Single swaps in a nanobody against an archaeal aspartyl protease

The target was an aspartyl protease, or possibly one domain of it, from the TACK group of archaea.

Target sequence: MVRCMGFAKAKFKVVGDKGSLEGTAIADTGSLMSVIDEILVDKLGLKYTGRALELTTLSGEEITSNEALINAFEVEGERLVSERVAICKLPNNVKEKLRAMGAHEQVIIGVITLEAAGLTVNPLKGRLEKVGWLTL

Starting nanobody: QVQLQESGGGLVQPGGSLRLSCAASGSILRINIMGWYRQTPGNQRELVATITSGGSTNYADSLKGRFTISRENAENTVYLQMNSLKPEDTAIYYCKYQGIGNIGLSFLYWGQGTQVTVSS

Modelled complex:
Amino acid sequence: MVRCMGFAKAKFKVVGDKGSLEGTAIADTGSLMSVIDEILVDKLGLKYTGRALELTTLSGEEITSNEALINAFEVEGERLVSERVAICKLPNNVKEKLRAMGAHEQVIIGVITLEAAGLTVNPLKGRLEKVGWLTL
Amino acid sequence: QVQLQESGGGLVQPGGSLRLSCAASGSILRINIMGWYRQTPGNQRELVATITSGGSTNYADSLKGRFTISRENAENTVYLQMNSLKPEDTAIYYCKYQGIGNIGLSFLYWGQGTQVTVSS
């Protein structure tokens, strides 16, 4: 049984120095930062900041990760410049889960990115909603 | 991002007690694990205790019930009560935060550490 709470699919675009990538990714309210598979770093020309990050799997396996800057990160039409993301080699089981959800297997959108974009996940509907910058 | 602030360390005589605090701030996920690790010079950090946001605890076997971890979720703060302190408990104590990711990845964050010194 696939857990659907805390997930939403989102249209995204990642823009680096050498190119861009767009598609549909999973937004995961359980991921603090957005995560991009390291295979995309050279392809898109992403820039490491020099900050090391620590990630772990559910089984406790440590994953080496480094922070990178993205020139622009668009999520559901909300454009963020100079967004910081985590780069790692995504585990195969994570990629399989992303594929099974019909999403891009190399990009996960995290909470910090959603907050910067003014978006939140509606857990009942499994989709992103704009948090009111015009609060009525 | 998550920032952790430890406090409560210091100098104490053998047999004494200290209470460490660690306050987490920033983008705190509701489902998380926080805990304490300690480190002496030249050695790796070792587990002291962890506590989930649901209240489940885990302790290093060597502490034999002398240490108790607790948390206050409203303030995202965890505590370590250390009783019957011995010179071998002298170490830097680090707070750790781990958010629980839905897709199977979690970010880990560490505090700067607080010194505990047990000597007569």

The site included the target's E54–L58 segment, a hydrophobic patch around L32, helix residues L98 and M101, and the acidic D28. The nanobody bound mainly through CDR3 in the model, pairing its backbone with the E54–L58 segment. Both chains are numbered sequentially, without an antibody scheme. All structures and binding outcomes were computed, and none was measured. Each step tested one swap on the reference, the best design so far.

1. With L29I, the binder was predicted to bind about as strongly, and the reference stayed unchanged. In CDR1, isoleucine kept leucine's contacts with target G30 and L32 and also reached V111. Either aliphatic shape apparently suited this patch.

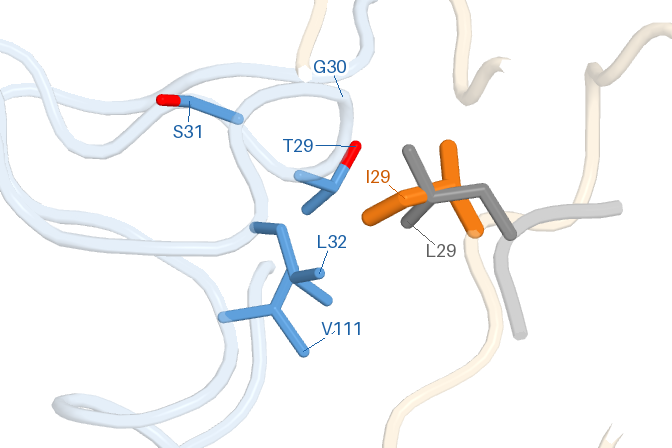
L29I, with the old side chain gray, the new one orange, and target residues including G30, L32 and V111 blue. Here and below, any dashes link polar atoms that lie close in one sampled model; the text counts only contacts that most of the models share.

2. Once G104E was introduced, the predicted interaction weakened. The CDR3 glutamate kept glycine's backbone hydrogen bond to target L58, leaned against that residue and hydrogen-bonded to N93. However, binder I103 gained target I108 while losing F7, L98 and its backbone bond to D28, which may have outweighed the additions.

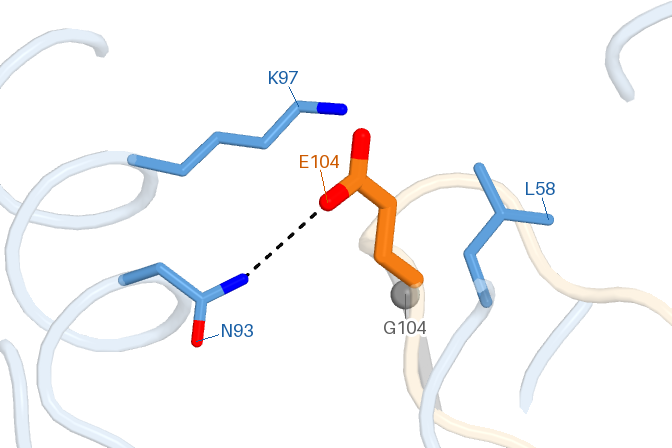
G104E beside target L58, N93 and K97.

3. In the modelled complex, the G104S variant was predicted to bind less favorably than the reference. Serine only grazed the target and lost the backbone bond to L58, while binder I103 again lost target L98. Together with step 2, this suggested that the loop relied on glycine's small size or backbone freedom.

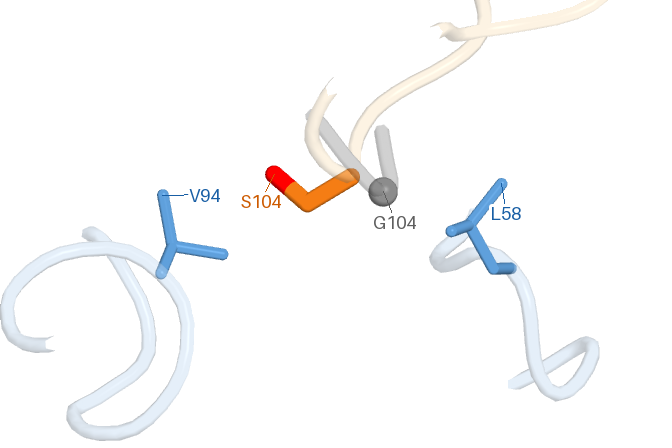
G104S beside target L58 and V94.

4. Edited by L108P, the binder was expected to bind less strongly. This CDR3 leucine had rested against target E54 and T56 and shared a backbone hydrogen bond with E54. Proline, which has no amide hydrogen to donate, still touched E54 but lost the bond, probably loosening the strand pairing.

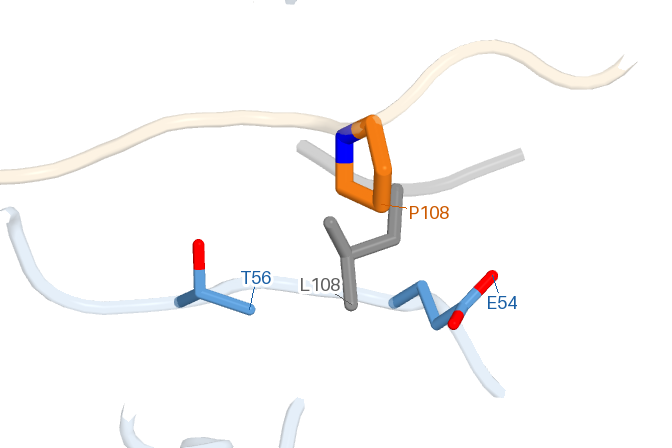
L108P with target E54 and T56.

5. Once S27D was in place, the predicted interaction strengthened, and this variant became the reference. The CDR1 serine had only skimmed target L32, I112 and E115, whereas aspartate settled against L32. Binder L29 gained target V111, and binder N102 gained a hydrogen bond to the backbone of target G6, although binder I103 and L105 shed some contacts. Aspartate formed no salt bridge, so the benefit may have come from a shift in how the loops sat.

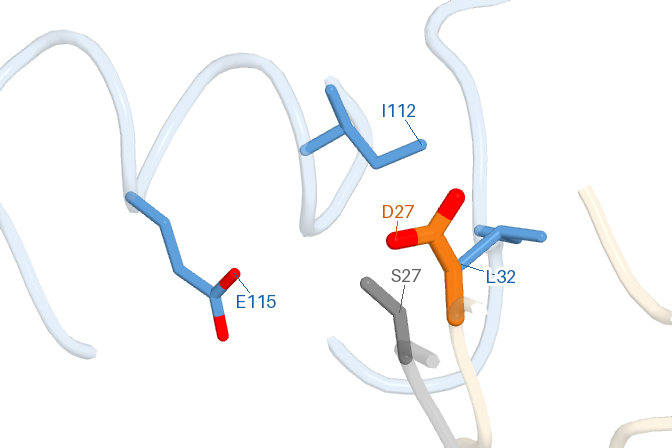
S27D near target L32, I112 and E115.

6. In simulations, the R30Y variant was predicted to bind less favorably than the new reference. Neither arginine nor tyrosine at this CDR1 position made a lasting contact with the target. Contacts elsewhere were both gained and lost, and they did not explain the result.

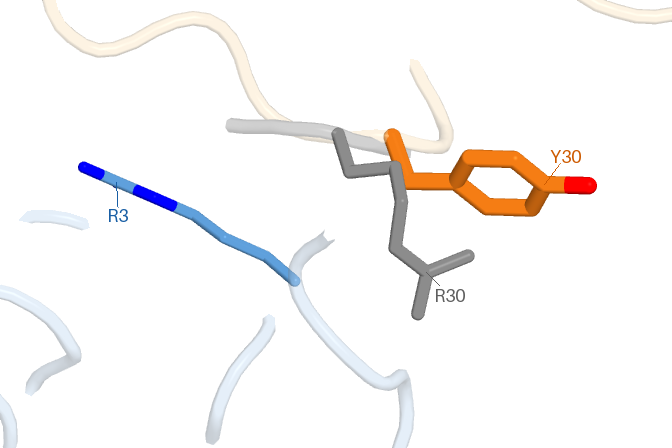
R30Y with target R3.

7. With L108N, the binder was predicted to bind less strongly. Asparagine kept the backbone bond to target E54 and added a side-chain hydrogen bond to it, but gave up leucine's contacts with L55, T56 and E62. Nonpolar coverage of the strand thus seemed worth more than the added polar bond.

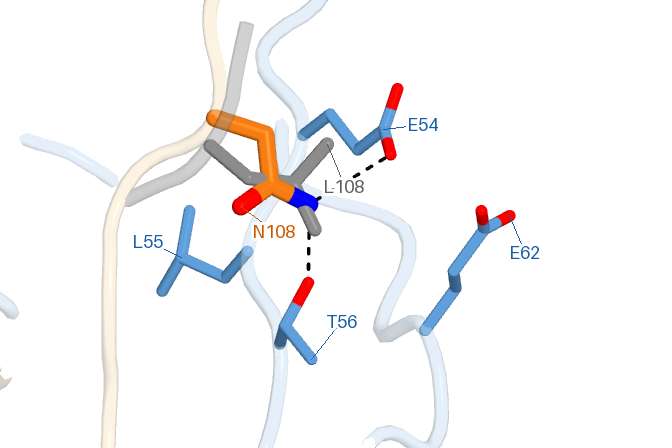
L108N beside target E54, L55, T56 and E62.

8. Once L29N was introduced, the predicted interaction weakened sharply. Leucine had lain against target G30, L32 and V111. The variant could not be placed reliably, so its contacts were unknown. Since isoleucine had been tolerated, the likely problem was a polar amide facing a nonpolar patch.

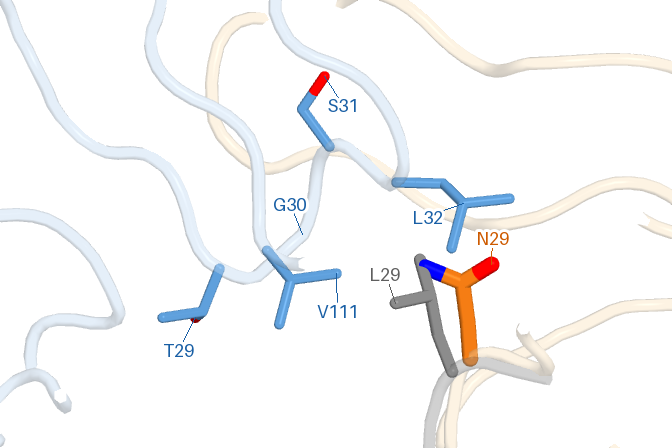
L29N with target G30, L32 and V111.

9. In the computed complex, the S106N variant was expected to bind less favorably than the reference. Both CDR3 residues made the same backbone hydrogen bond to target T56. Binder L108 lost target E62, and binder D27 sat close to the like-charged target E115, but nothing at the swapped position accounted for the decline.

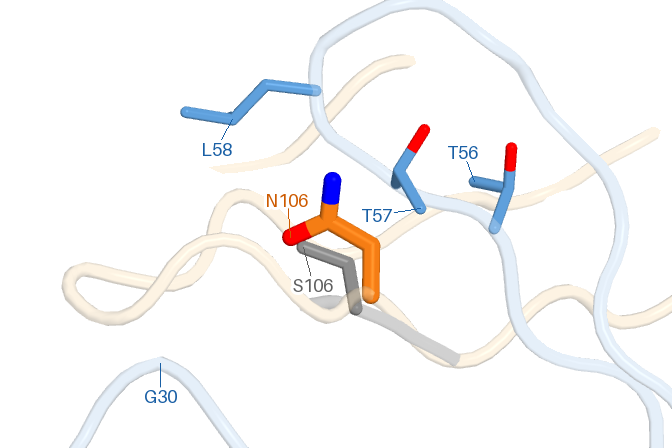
S106N near target G30, T56, T57 and L58.

10. Edited by L105I, the binder was expected to bind less strongly. The CDR3 leucine had contacted target L55, whereas isoleucine met V35, P91 and I108 instead. Branching nearer the backbone may have fitted this hydrophobic pocket less well, despite the new contacts.

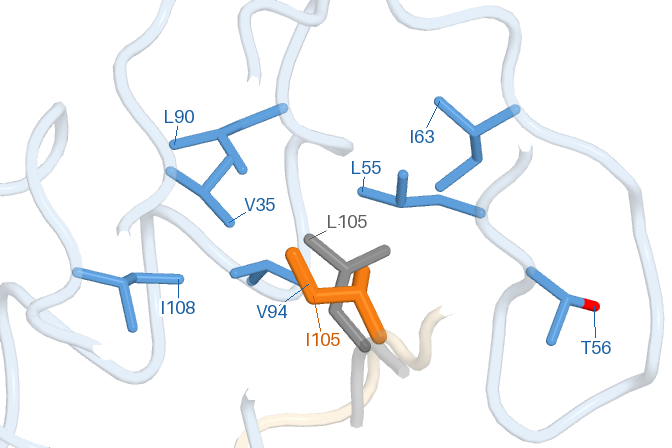
L105I among target V35, L55, L90 and I108.

11. Once G99L was made, the predicted interaction weakened greatly. The CDR3 glycine had just brushed target G30, and leucine reached L32. Meanwhile binder L29 lost target G30, and binder N102 lost its hold on target G6. The added bulk probably displaced neighboring parts of the interface.

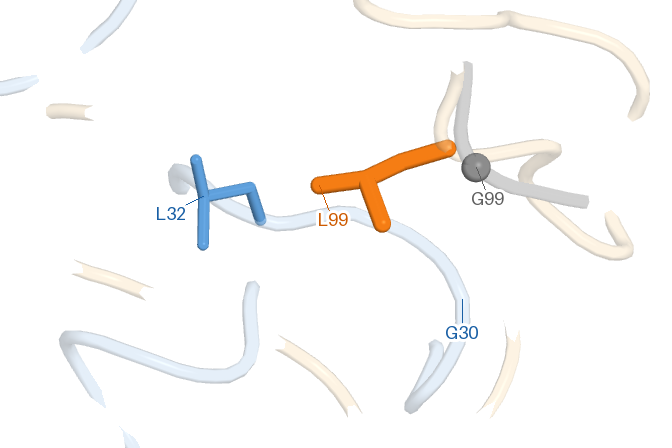
G99L beside target G30 and L32.

12. In simulations, the L105S variant was predicted to bind far less favorably than the reference. Leucine had rested on target L55, and no dependable arrangement emerged with serine. A small polar side chain presumably left the pocket unfilled, which would explain a larger penalty than isoleucine's.

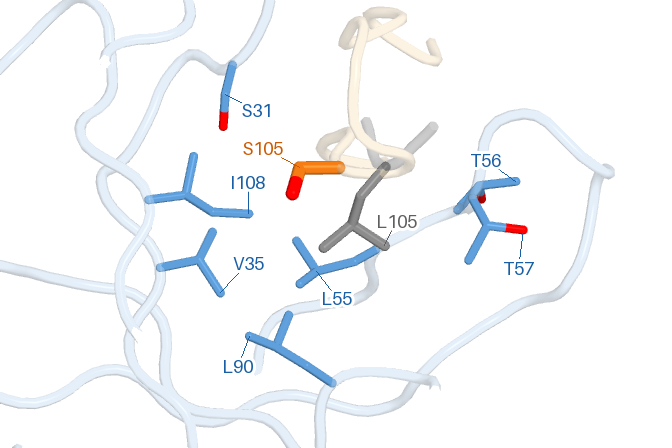
L105S among target V35, L55, L90 and I108.

13. With I103V, the binder was predicted to bind more strongly, and this variant, still carrying S27D, became the reference. In CDR3, valine touched target L98, M101 and I108 just as isoleucine had. Being a carbon smaller may have eased the fit, but the unchanged contacts offered no explanation.

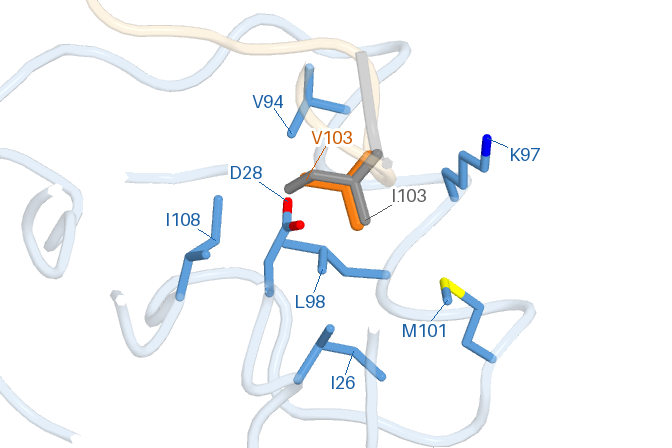
I103V among target L98, M101 and I108.

14. Once L108P was introduced into this reference, the predicted interaction weakened severely. As in step 4, proline lost the backbone bond to target E54 and the contact with T56, and here it also lost E62. Binder Q1 came away from target R51, and binder D27 from target L32, suggesting that the disruption spread beyond the paired strand.

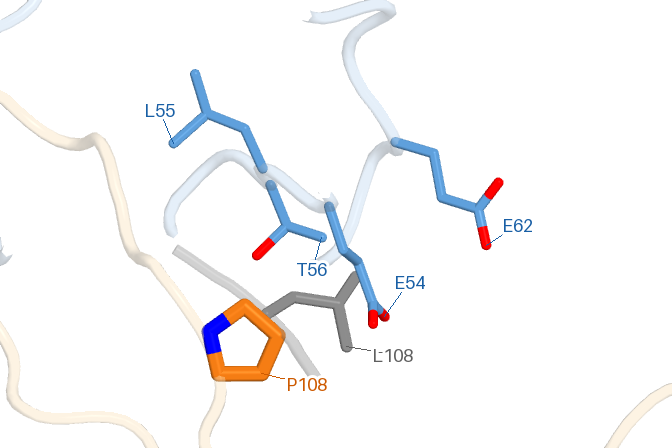
L108P beside target E54, L55, T56 and E62.

15. In the modelled complex, the G101L variant was predicted to bind much less favorably than the reference. This CDR3 glycine had made only glancing contact with target D28 and G30, and the variant's position on the target was uncertain. The loop may have lacked room for leucine or needed glycine's flexibility to turn.

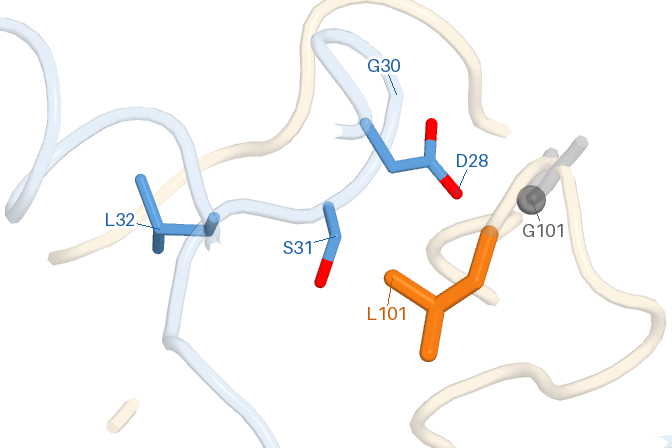
G101L near target D28, G30, S31 and L32.

16. Edited by V103D, the binder was expected to bind far less strongly. Valine had nestled among target L98, M101 and I108, while the variant gave no trustworthy binding geometry. Burying a carboxylate in that nonpolar pocket, near the acidic target D28, was probably costly.

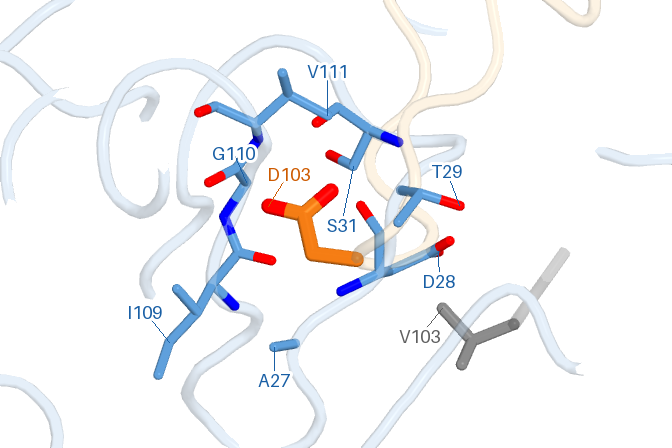
V103D laid onto the earlier design's pose, with target D28, T29, I109 and V111.

The best design overall was the reference from step 13, carrying S27D and I103V. It was predicted to bind far better than the starting nanobody, with moderate confidence in its modelled interface.

Final nanobody: QVQLQESGGGLVQPGGSLRLSCAASGDILRINIMGWYRQTPGNQRELVATITSGGSTNYADSLKGRFTISRENAENTVYLQMNSLKPEDTAIYYCKYQGIGNVGLSFLYWGQGTQVTVSS

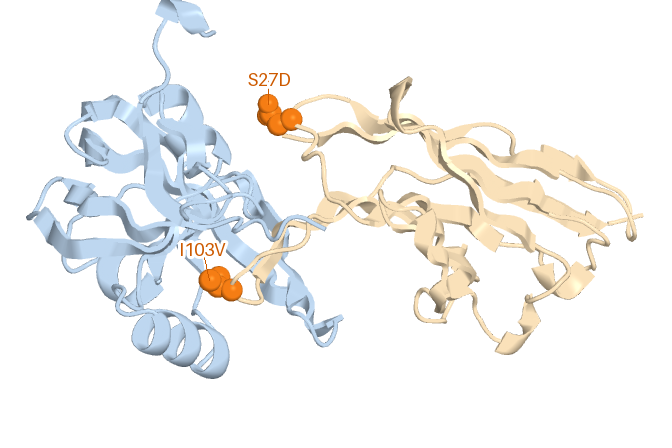
The whole final complex, with the target pale blue, the binder pale orange, and the side chains changed by S27D and I103V as orange spheres.

For this target, the predictions favored a CDR3 that paired with the target's strand, through backbone bonds from binder S106 to target T56 and from binder L108 to target E54. Hydrophobic side chains surrounded that pairing: valine did best at binder position 103, leucine at 105 and 108, and either leucine or isoleucine at 29. Aspartate was preferred to serine at 27. Binder N102 hydrogen-bonded to target D28, G6 and K97, and binder F107 covered target L32, M33, V35, L55 and A86, though neither position was varied.

The predictions favored keeping the binder's glycines at 99, 101 and 104, along with R30 and S106. They argued against polar or charged replacements at 29, 103, 105 and 108, and against proline at 108 in the paired strand. New contacts at a swapped position did not by themselves mean better predicted binding, so each swap had to be judged across the whole interface.